Q: An exposed strand tyrosine marks this site on GcvH, a glycine cleavage system protein from an unclassified Caballeronia. The binder is an antibody Fv.

Target: MDFPQELRYTASHEWIRVEPDGIAAIGLTSHAGEALGDIVFVELPNVGADVTAGLACALVESVKAASDIYAPLTGKVTAINETVKNSPDTMMEAPYENWLFKISFDGEQQLAPLLSADDYAHGLE

Starting design: VH: QVQLQQSGPEDVKPGASVKISCKASGYSVTNDLHIWNWVKQSPGKGLEWLAHITNFGITTYNPSLKSRATLTVDKSSSTVYLELRSLTSEDSSVYYCARDVLLGFTIIMQYWGQGTTVTVSS VL: DIVMTQTPSSLPVSLGDQASISCRSSQSLSNSVVKNQLEWYLQKPGQSPKLLIYKASNRFSGVPDRFSGSGSGTDFTLKISRVEAEDLGIYYCFQKFSVPLTFGAGTKLELK

In silico complex, binder last:
């Protein structure tokens, strides 16, 4: 299973795409999608909410399980993906295009410790 | 299974610093997130969460530490360190490290060290 | 800070009794997105805390089914249907909803 090399990852199966102006887009990896199965509901944080790295901030429910989504960075939610919210069953058709929410974060040092694609893949073995 | 071994007891004077360690050993499990927590236990106050550090260095501190603490991780030795500075008698406690795992899709503090006693006395 | 209030502070029991421990948070441990960010721990004398219950009601692996957690929002309960000697110790609730993460003051389950 291949993971985009330009992204960063968490051990709890979130991916992070760094965007301009201190914004990060957050989504679930294809691995998490395979483990969850068919996704039926997504609960995303409110725009403007504060999130803390390592704490739960969103919820994904499948026919098999409910999964907490953990914030990979400390910051403030700036956007949610309304398409995914309204059609969660399509989220895993393109997991690296279907971001869930975006965070404004301070301090680029927050990015340095995130996993590379290779490190994430090794953690799954 | 992961086992956490902490450094031994510390007896220090007010105003000093201590640096206590917590080393993970044993078999790596696929659900081990390598996220470290520090928890303080003092008489009359019970348990107090102090901080966590993610496997790759993102730290979150309890404001009660008043910027007196620094967490660091040595990934190559699987060891986390808690440094506490400007110690007072209020810092006399047992300090536990705890390590998170991913249980299904929920993060929990599954593995705990044996505790390190810090005594601050004048 | 979220204050976690446990009652009672001490709970004397006989073996075989049912025990009930309350934990009340100063604000909800759920919102529209995250639910029931509450855990229960047991600490036996001379030992580290051990997880019993996560997300208010889920037993951790290996925890006997005589332990059950319930509640939501601000009110949570841990019940032991038949207390055994190995259940004695101090029980803590713990919230993982917001920083700083906080424990209750503890409930000591002890023999009469």
């Amino acid at each position: 299973m291949d993971f985009p090399q330009e992204l960063r990852y968490t051990a709890s199966h979130e991916w992070i795409r760094v965007e301009p102006d201190g914004i990060a887009a957050i989504g679930l990896t294809s691995h998490a999608g395979e483990a969850l199965g068919d996704i039926v509901f997504v609960e995303l944080p409110n725009v403007g909410a504060d999130v803390t790295a390592g704490l739960a901030c969103a919820l994904v429910e499948s026919v098999k399980a409910a999964s907490d989504i953990y914030a990979p960075l400390t910051g403030k939610v700036t956007a949610i993906n309304e398409t995914v919210k309204n059609s969660p069953d399509t989220m895993m058709e393109a997991p690296y295009e279907n971001w869930l929410f975006k965070i404004s974060f301070d301090g680029e040092q927050q990015l340095a410790p995130l996993l590379s694609a290779d490190d994430y893949a090794h953690g799954l073995e | 299974q992961v086992q956490l071994q902490q450094s031994g007891p510390e007896d220090v004077k007010p105003g000093a610093s201590v640096k206590i360690s917590c080393k993970a050993s044993g078999y790596s499990v696929t659900n081990d997130l390598h996220i470290w927590n520090w928890v303080k236990q003092s008489p009359g106050k019970g348990l107090e969460w102090l901080a966590h550090i993610t496997n790759f260095g993102i730290t979150t501190y309890n404001p009660s530490l008043k910027s007196r603490a620094t967490l660091t991780v040595d990934k190559s030795s699987s060891t986390v360190y808690l440094e506490l500075r400007s110690l007072t008698s209020e810092d006399s406690s047992v300090y536990y490290c705890a390590r998170d795992v991913l249980l299904g899709f929920t993060i929990i503090m599954q593995y705990w060290g044996q505790g390190t006693t810090v005594t601050v006395s004048s | 800070d979220i204050v976690m209030t446990q009652t009672p502070s001490s709970l004397p029991v006989s073996l075989g009794d049912q025990a009930s421990i309350s934990c009340r948070s100063s604000q909800s441990l759920s919102n529209s997105v995250v639910k029931n960010q509450l855990e229960w721990y047991l600490q036996k004398p001379g030992q580290s805390p051990k997880l019993l219950i996560y997300k208010a009601s889920n037993r951790f692996s290996g925890v006997p089914d005589r332990f059950s957690g319930s509640g939501s929002g601000t009110d949570f309960t841990l019940k032991i249907s038949r207390v055994e000697a190995e259940d004695l110790g101090i029980y803590y609730c713990f919230q993982k909803f917001s920083v700083p993460l906080t424990f209750g003051a503890g409930t000591k389950l002890e023999l009469k």

How do they meet?

A: Every structure and effect here is computed, with no binding measured. Numbering is sequential along each chain; H: and L: mark heavy and light residues, and target residues have no prefix. H:I107 lies against that tyrosine, Y70, and hydrogen-bonds to it through its own backbone. H:F105 covers A35, L36 and S67, while L:K55 forms a salt bridge with D68.

Q: What about I to Y at position H:58 and V to I at L:33? H:I58, in CDR-H2, touches A53 and P113; L:V33, in CDR-L1, touches E43, L44 and A58.

A: This mutant is predicted to bind more weakly. Its placement is uncertain, but both edits add bulk, so crowding is plausible.

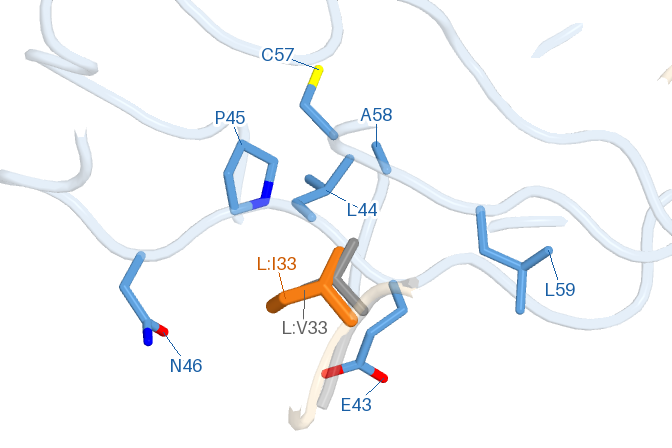
V to I at L:33 near E43, L44 and A58, with old side chains gray, new ones orange and target residues blue. Here and below, any dashes link polar atoms that lie close in one sampled model; the description keeps to bonds found in a majority of the models.

Q: Take L to I at H:33, T to L at H:60, L to Y at H:102 and K to G at L:96. The old residues respectively contact A11, graze T52, contact S12 and graze L55.

A: The edits are predicted to diminish binding greatly. No reliable pose emerges to explain why.

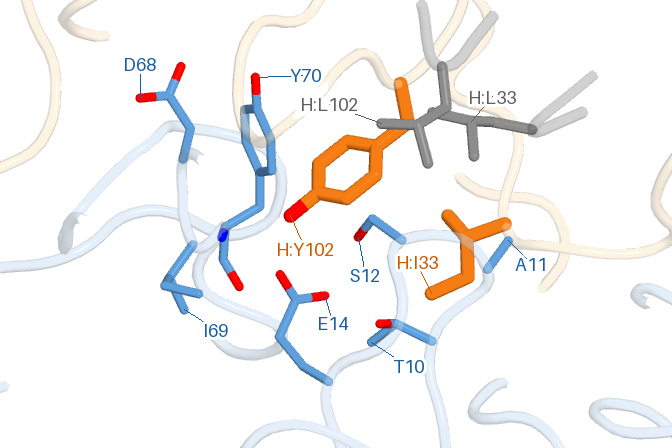
L to I at H:33 and L to Y at H:102 near A11 and S12, overlaid on the earlier design's pose.

Q: Consider F to W at H:56, G to S at H:57, T to I at H:106 and Q to I at L:37. H:F56 rests on P113, which H:G57 skims; H:T106 brushes D68 and Y70, and L:Q37 brushes A56 and D68.

A: Together they are predicted to destabilize the complex. The pose is unresolved, though losing polar groups beside charged D68 could be costly.

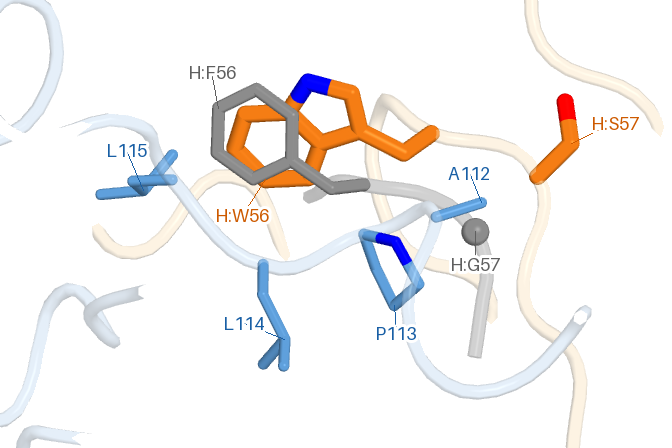
F to W at H:56 and G to S at H:57 near P113.

Q: And L to G at H:33, T to I at H:54, F to W at H:56 and I to V at H:58? H:T54 has no steady partner; the others touch A11, P113, and A53 with P113, respectively.

A: This mutant is predicted to bind far more tightly and becomes the working design. H:I54 meets A53, H:V58 meets Q110 and P113, and H:N55 reaches P113. H:D32 settles against L115, near like-charged D119. H:G33 and H:W56 make only glancing contact. Better nonpolar packing by CDR-H2 may explain it, but no edit is isolated.

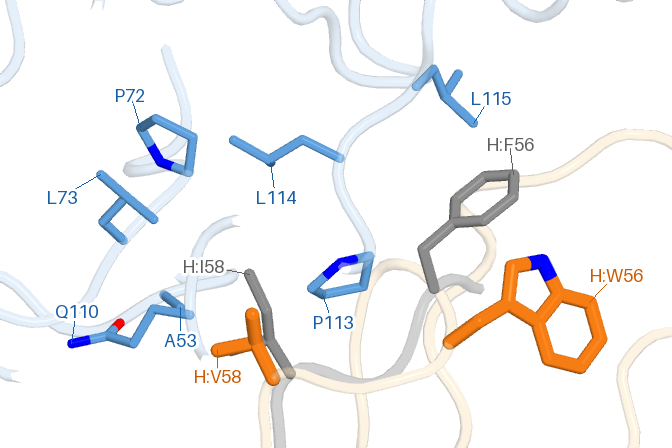
I to V at H:58 and F to W at H:56 near A53, Q110 and P113.

Q: What of N to S at H:31, which lacks steady contact, and D to S at H:32, beside L115 and D119?

A: Predicted binding is essentially unchanged, so the working design stays. H:S31 remains free and H:S32 only skims L115. Relief from charge repulsion may offset lost packing.

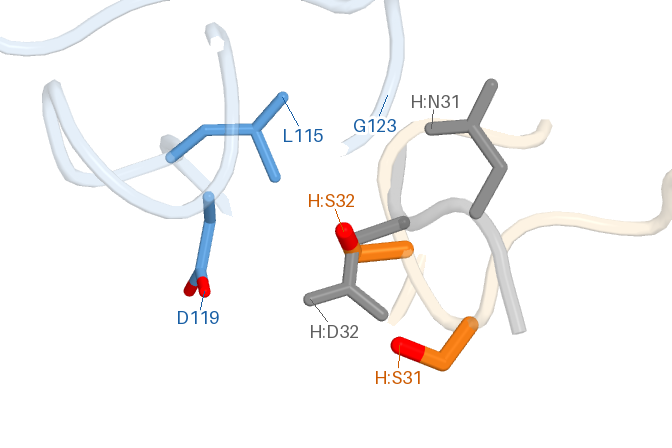
D to S at H:32 and N to S at H:31 near L115 and D119.

Q: How about G to A at H:33, where the CDR-H1 glycine grazes A11 and L115?

A: The edit is predicted to boost binding and joins the working design. Alanine itself only brushes A11, but H:H34 now rests on A11 and L115, while H:D32 leaves L115 and D119. The methyl group probably favors a better loop shape.

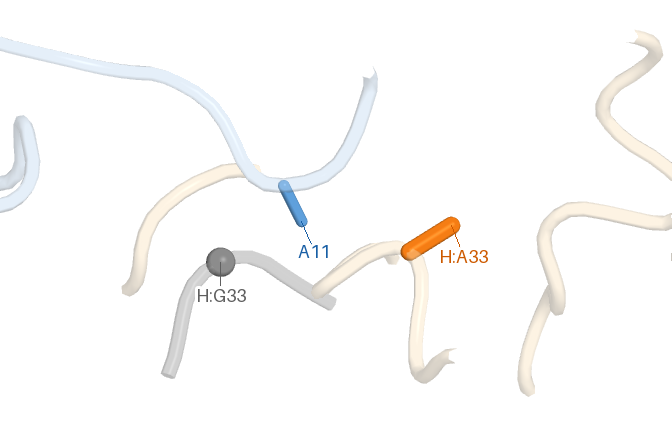
G to A at H:33 near A11, with the old binder overlaid on the new pose.

Q: Take N to M at H:55, F to Y at H:105, T to H at H:106 and S to W at L:32. H:N55 touches P113, and H:F105 touches A35, L36 and S67. H:T106 skims D68 and Y70, and L:S32 skims E43.

A: The mutant is predicted to bind more weakly. H:Y105 hydrogen-bonds to the backbones of A35 and D68, H:H106 bonds to D68, and L:W32 stays peripheral. H:M55 shifts to L115, which H:H34 loses. The new bonds may not repay the cost of burying polar groups.

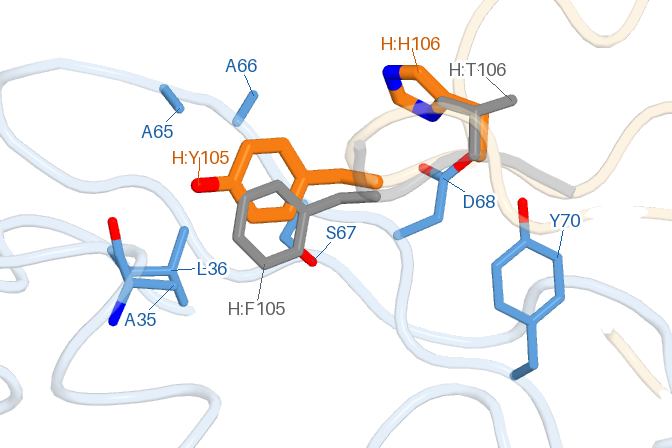
F to Y at H:105 and T to H at H:106 near A35, S67 and D68.

Q: And N to V at H:55 with T to L at H:60, now against P113 and T52 respectively?

A: This pair is predicted to diminish binding. H:L60 keeps T52 and H:I54 gains P113, but H:V55 hardly reaches P113 and H:H34 loses L115. A looser hold on that target loop may be responsible.

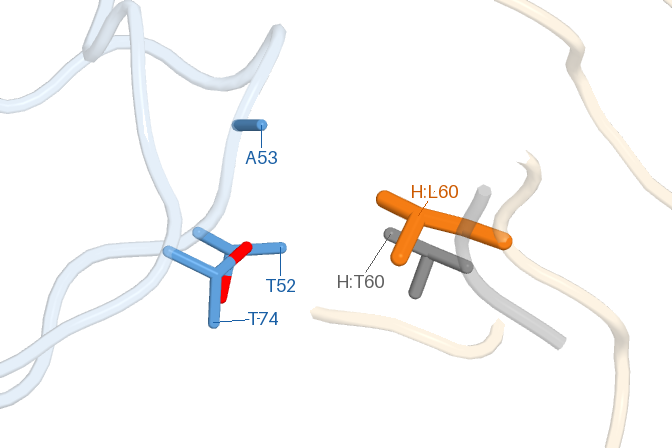
T to L at H:60 near T52, A53 and T74.

Q: Consider D to N at H:32, L to D at H:102, I to F at H:107 and F to Y at L:97. The originals respectively graze A11, contact S12, hold Y70 and graze L55.

A: These are predicted to destabilize the complex severely. H:F107 keeps Y70 and reaches S12, while H:N32 and L:Y97 touch only lightly. H:D102 has no steady partner, and H:A33 replaces H:H34 against A11 and L115. Aspartate may be a poor substitute for leucine's packing, though any of the edits could contribute.

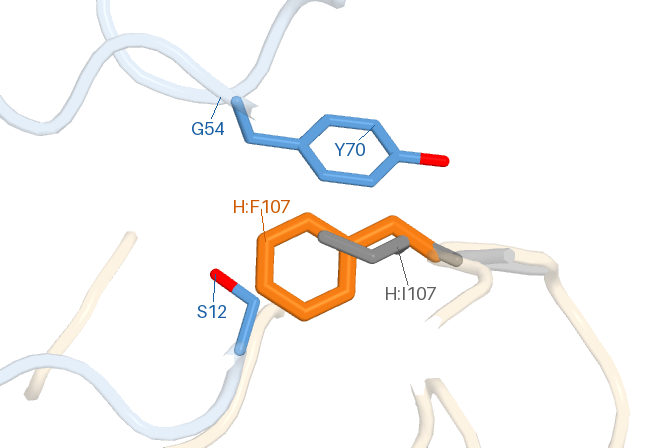
I to F at H:107 near S12 and Y70.

Q: What about L to P at H:103, a CDR-H3 residue without steady target contact?

A: Alone, it is predicted to diminish binding sharply. Proline makes no steady contact either. H:G104 gains a backbone bond to S67, and H:H52 and H:V58 add packing, but H:H34 loses L115. Proline's constrained backbone probably distorts the loop.

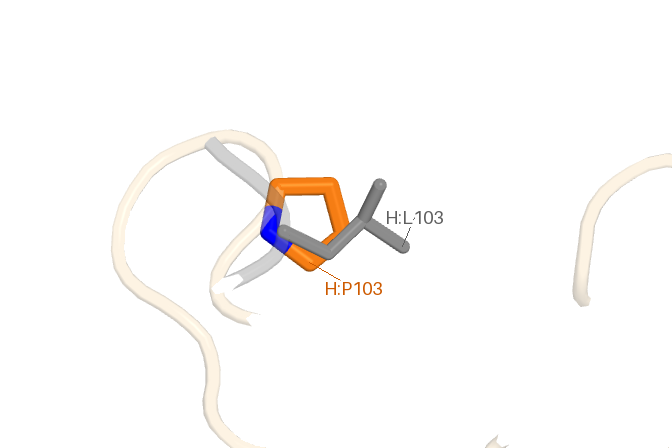
L to P at H:103, with no target residue close enough to draw.

Q: How do W to F at H:56 and G to N at H:104 fare? The tryptophan skims P113; the glycine has no steady partner.

A: They are predicted to stabilize the complex, and both enter the working design. H:F56 lies against A112 and P113, H:N55 gains a hydrogen bond to the P113 backbone, and H:N104 grazes A66. The smaller ring may seat CDR-H2 better, although the edits are not separated.

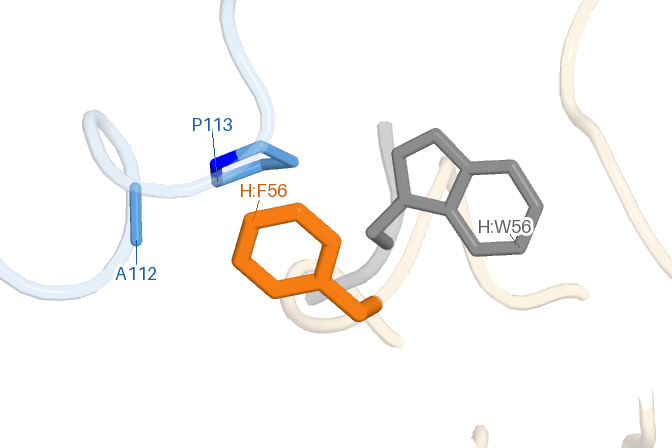
W to F at H:56 near A112 and P113.

Q: Take N to T at H:55, T to K at H:60, S to N at L:32 and V to P at L:33. The originals respectively bond to P113, touch T52, skim E43, and cover L44, C57 and A58.

A: This mutant is predicted to bind much more weakly. L:P33 spans E43 to P45 and A58, and L:Q37 bonds to D68, but the other new side chains make scant contact. The bonds to P113 and from H:H52 to A53 vanish, as does H:H34's packing, which probably outweighs the gains.

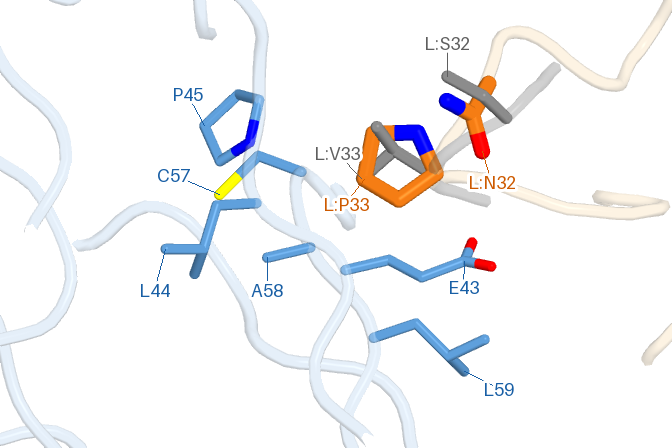
V to P at L:33 and S to N at L:32 near E43, L44 and A58.

Q: And N to D at H:104, which brushes A66, with F to M at H:105, which covers A35, L36, A65 and S67?

A: The complex is predicted to be destabilized. H:D104 grazes S67, and H:M105 touches H13 and S67, leaving the nonpolar patch. Methionine likely covers it less well than a ring, and aspartate may be unwelcome near D68.

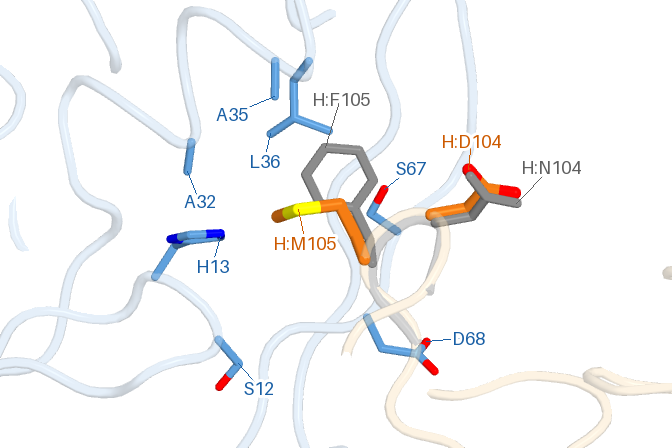
F to M at H:105 and N to D at H:104 near A35, L36 and S67.

Q: What of I to Y at H:54, V to I at H:58, T to R at H:106 and I to V at H:107? H:I54 touches A53, H:V58 touches Q110 and P113, H:T106 skims D68 and Y70, and H:I107 holds Y70.

A: The set is predicted to diminish binding greatly. H:R106 forms a salt bridge with D68, H:V107 keeps Y70, and H:Y54 spreads over A53, G54 and P72. However, H:I58 and H:F56 lose P113, and H:N55 loses its bond there. Extra bulk may lever CDR-H2 away.

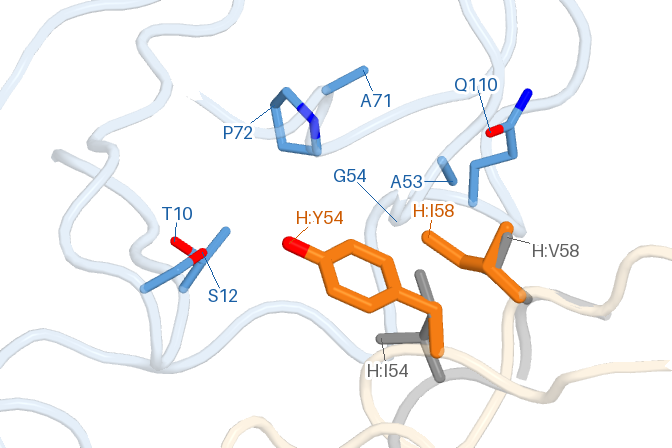
I to Y at H:54 and V to I at H:58 near A53, P72 and Q110.

Q: Consider H to I at H:52 and N to F at H:55, which hydrogen-bond to the backbones of A53 and P113 respectively.

A: Much weaker binding is predicted. H:I52 just grazes A53; H:F55 touches T10, P113 and L114, while H:H34 loses L115 and H:F56 loses A112. Neither new side chain can hydrogen-bond, a likely cause.

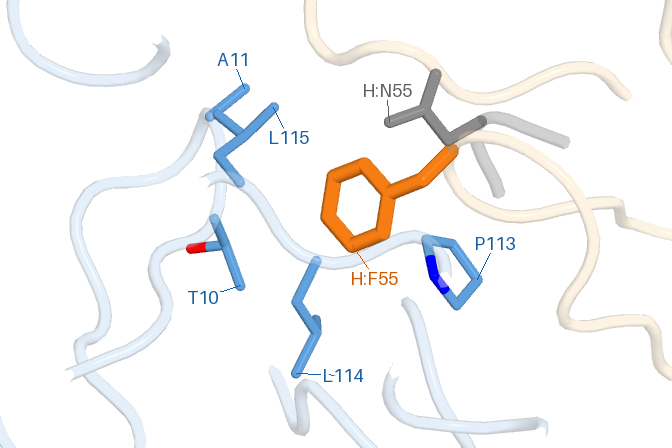
N to F at H:55 near T10, P113 and L114.

Q: Which design is best overall?

A: The working design, carrying H:A33, H:I54, H:V58 and H:N104, with H:F56 restored. It is predicted to bind far more tightly than the start, with a confidently modelled interface.

Final design: VH: QVQLQQSGPEDVKPGASVKISCKASGYSVTNDAHIWNWVKQSPGKGLEWLAHIINFGVTTYNPSLKSRATLTVDKSSSTVYLELRSLTSEDSSVYYCARDVLLNFTIIMQYWGQGTTVTVSS VL: DIVMTQTPSSLPVSLGDQASISCRSSQSLSNSVVKNQLEWYLQKPGQSPKLLIYKASNRFSGVPDRFSGSGSGTDFTLKISRVEAEDLGIYYCFQKFSVPLTFGAGTKLELK

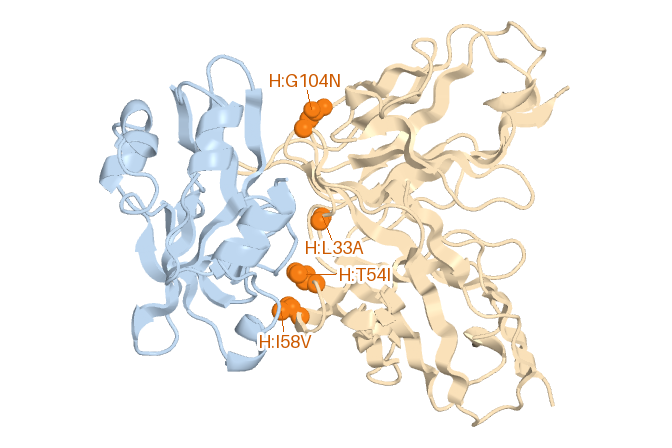
The final complex, with the target pale blue, the binder pale orange and side chains differing from the start as orange spheres.

Q: What does this target want?

A: The predictions favor polar H:H52 and H:N55 bonding to the backbones of A53 and P113, with nonpolar H:I54, H:F56 and compact H:V58 alongside. Small H:A33 appears to let H:H34 cover A11 and L115. CDR-H3 supplies leucine at H:102 against S12, phenylalanine at H:105 over A35 and L36, and H:I107 against Y70. The light chain adds aliphatic L:V33, L:V34 and L:L101 along L55 to A58, and positive L:K55 opposite D68.

They disfavor proline at H:103 and, less certainly because those edits come in groups, replacing H:N55 or enlarging H:54 and H:58. Extra polar contacts to D68 do not rescue mutants that lose their hold around P113 and L115.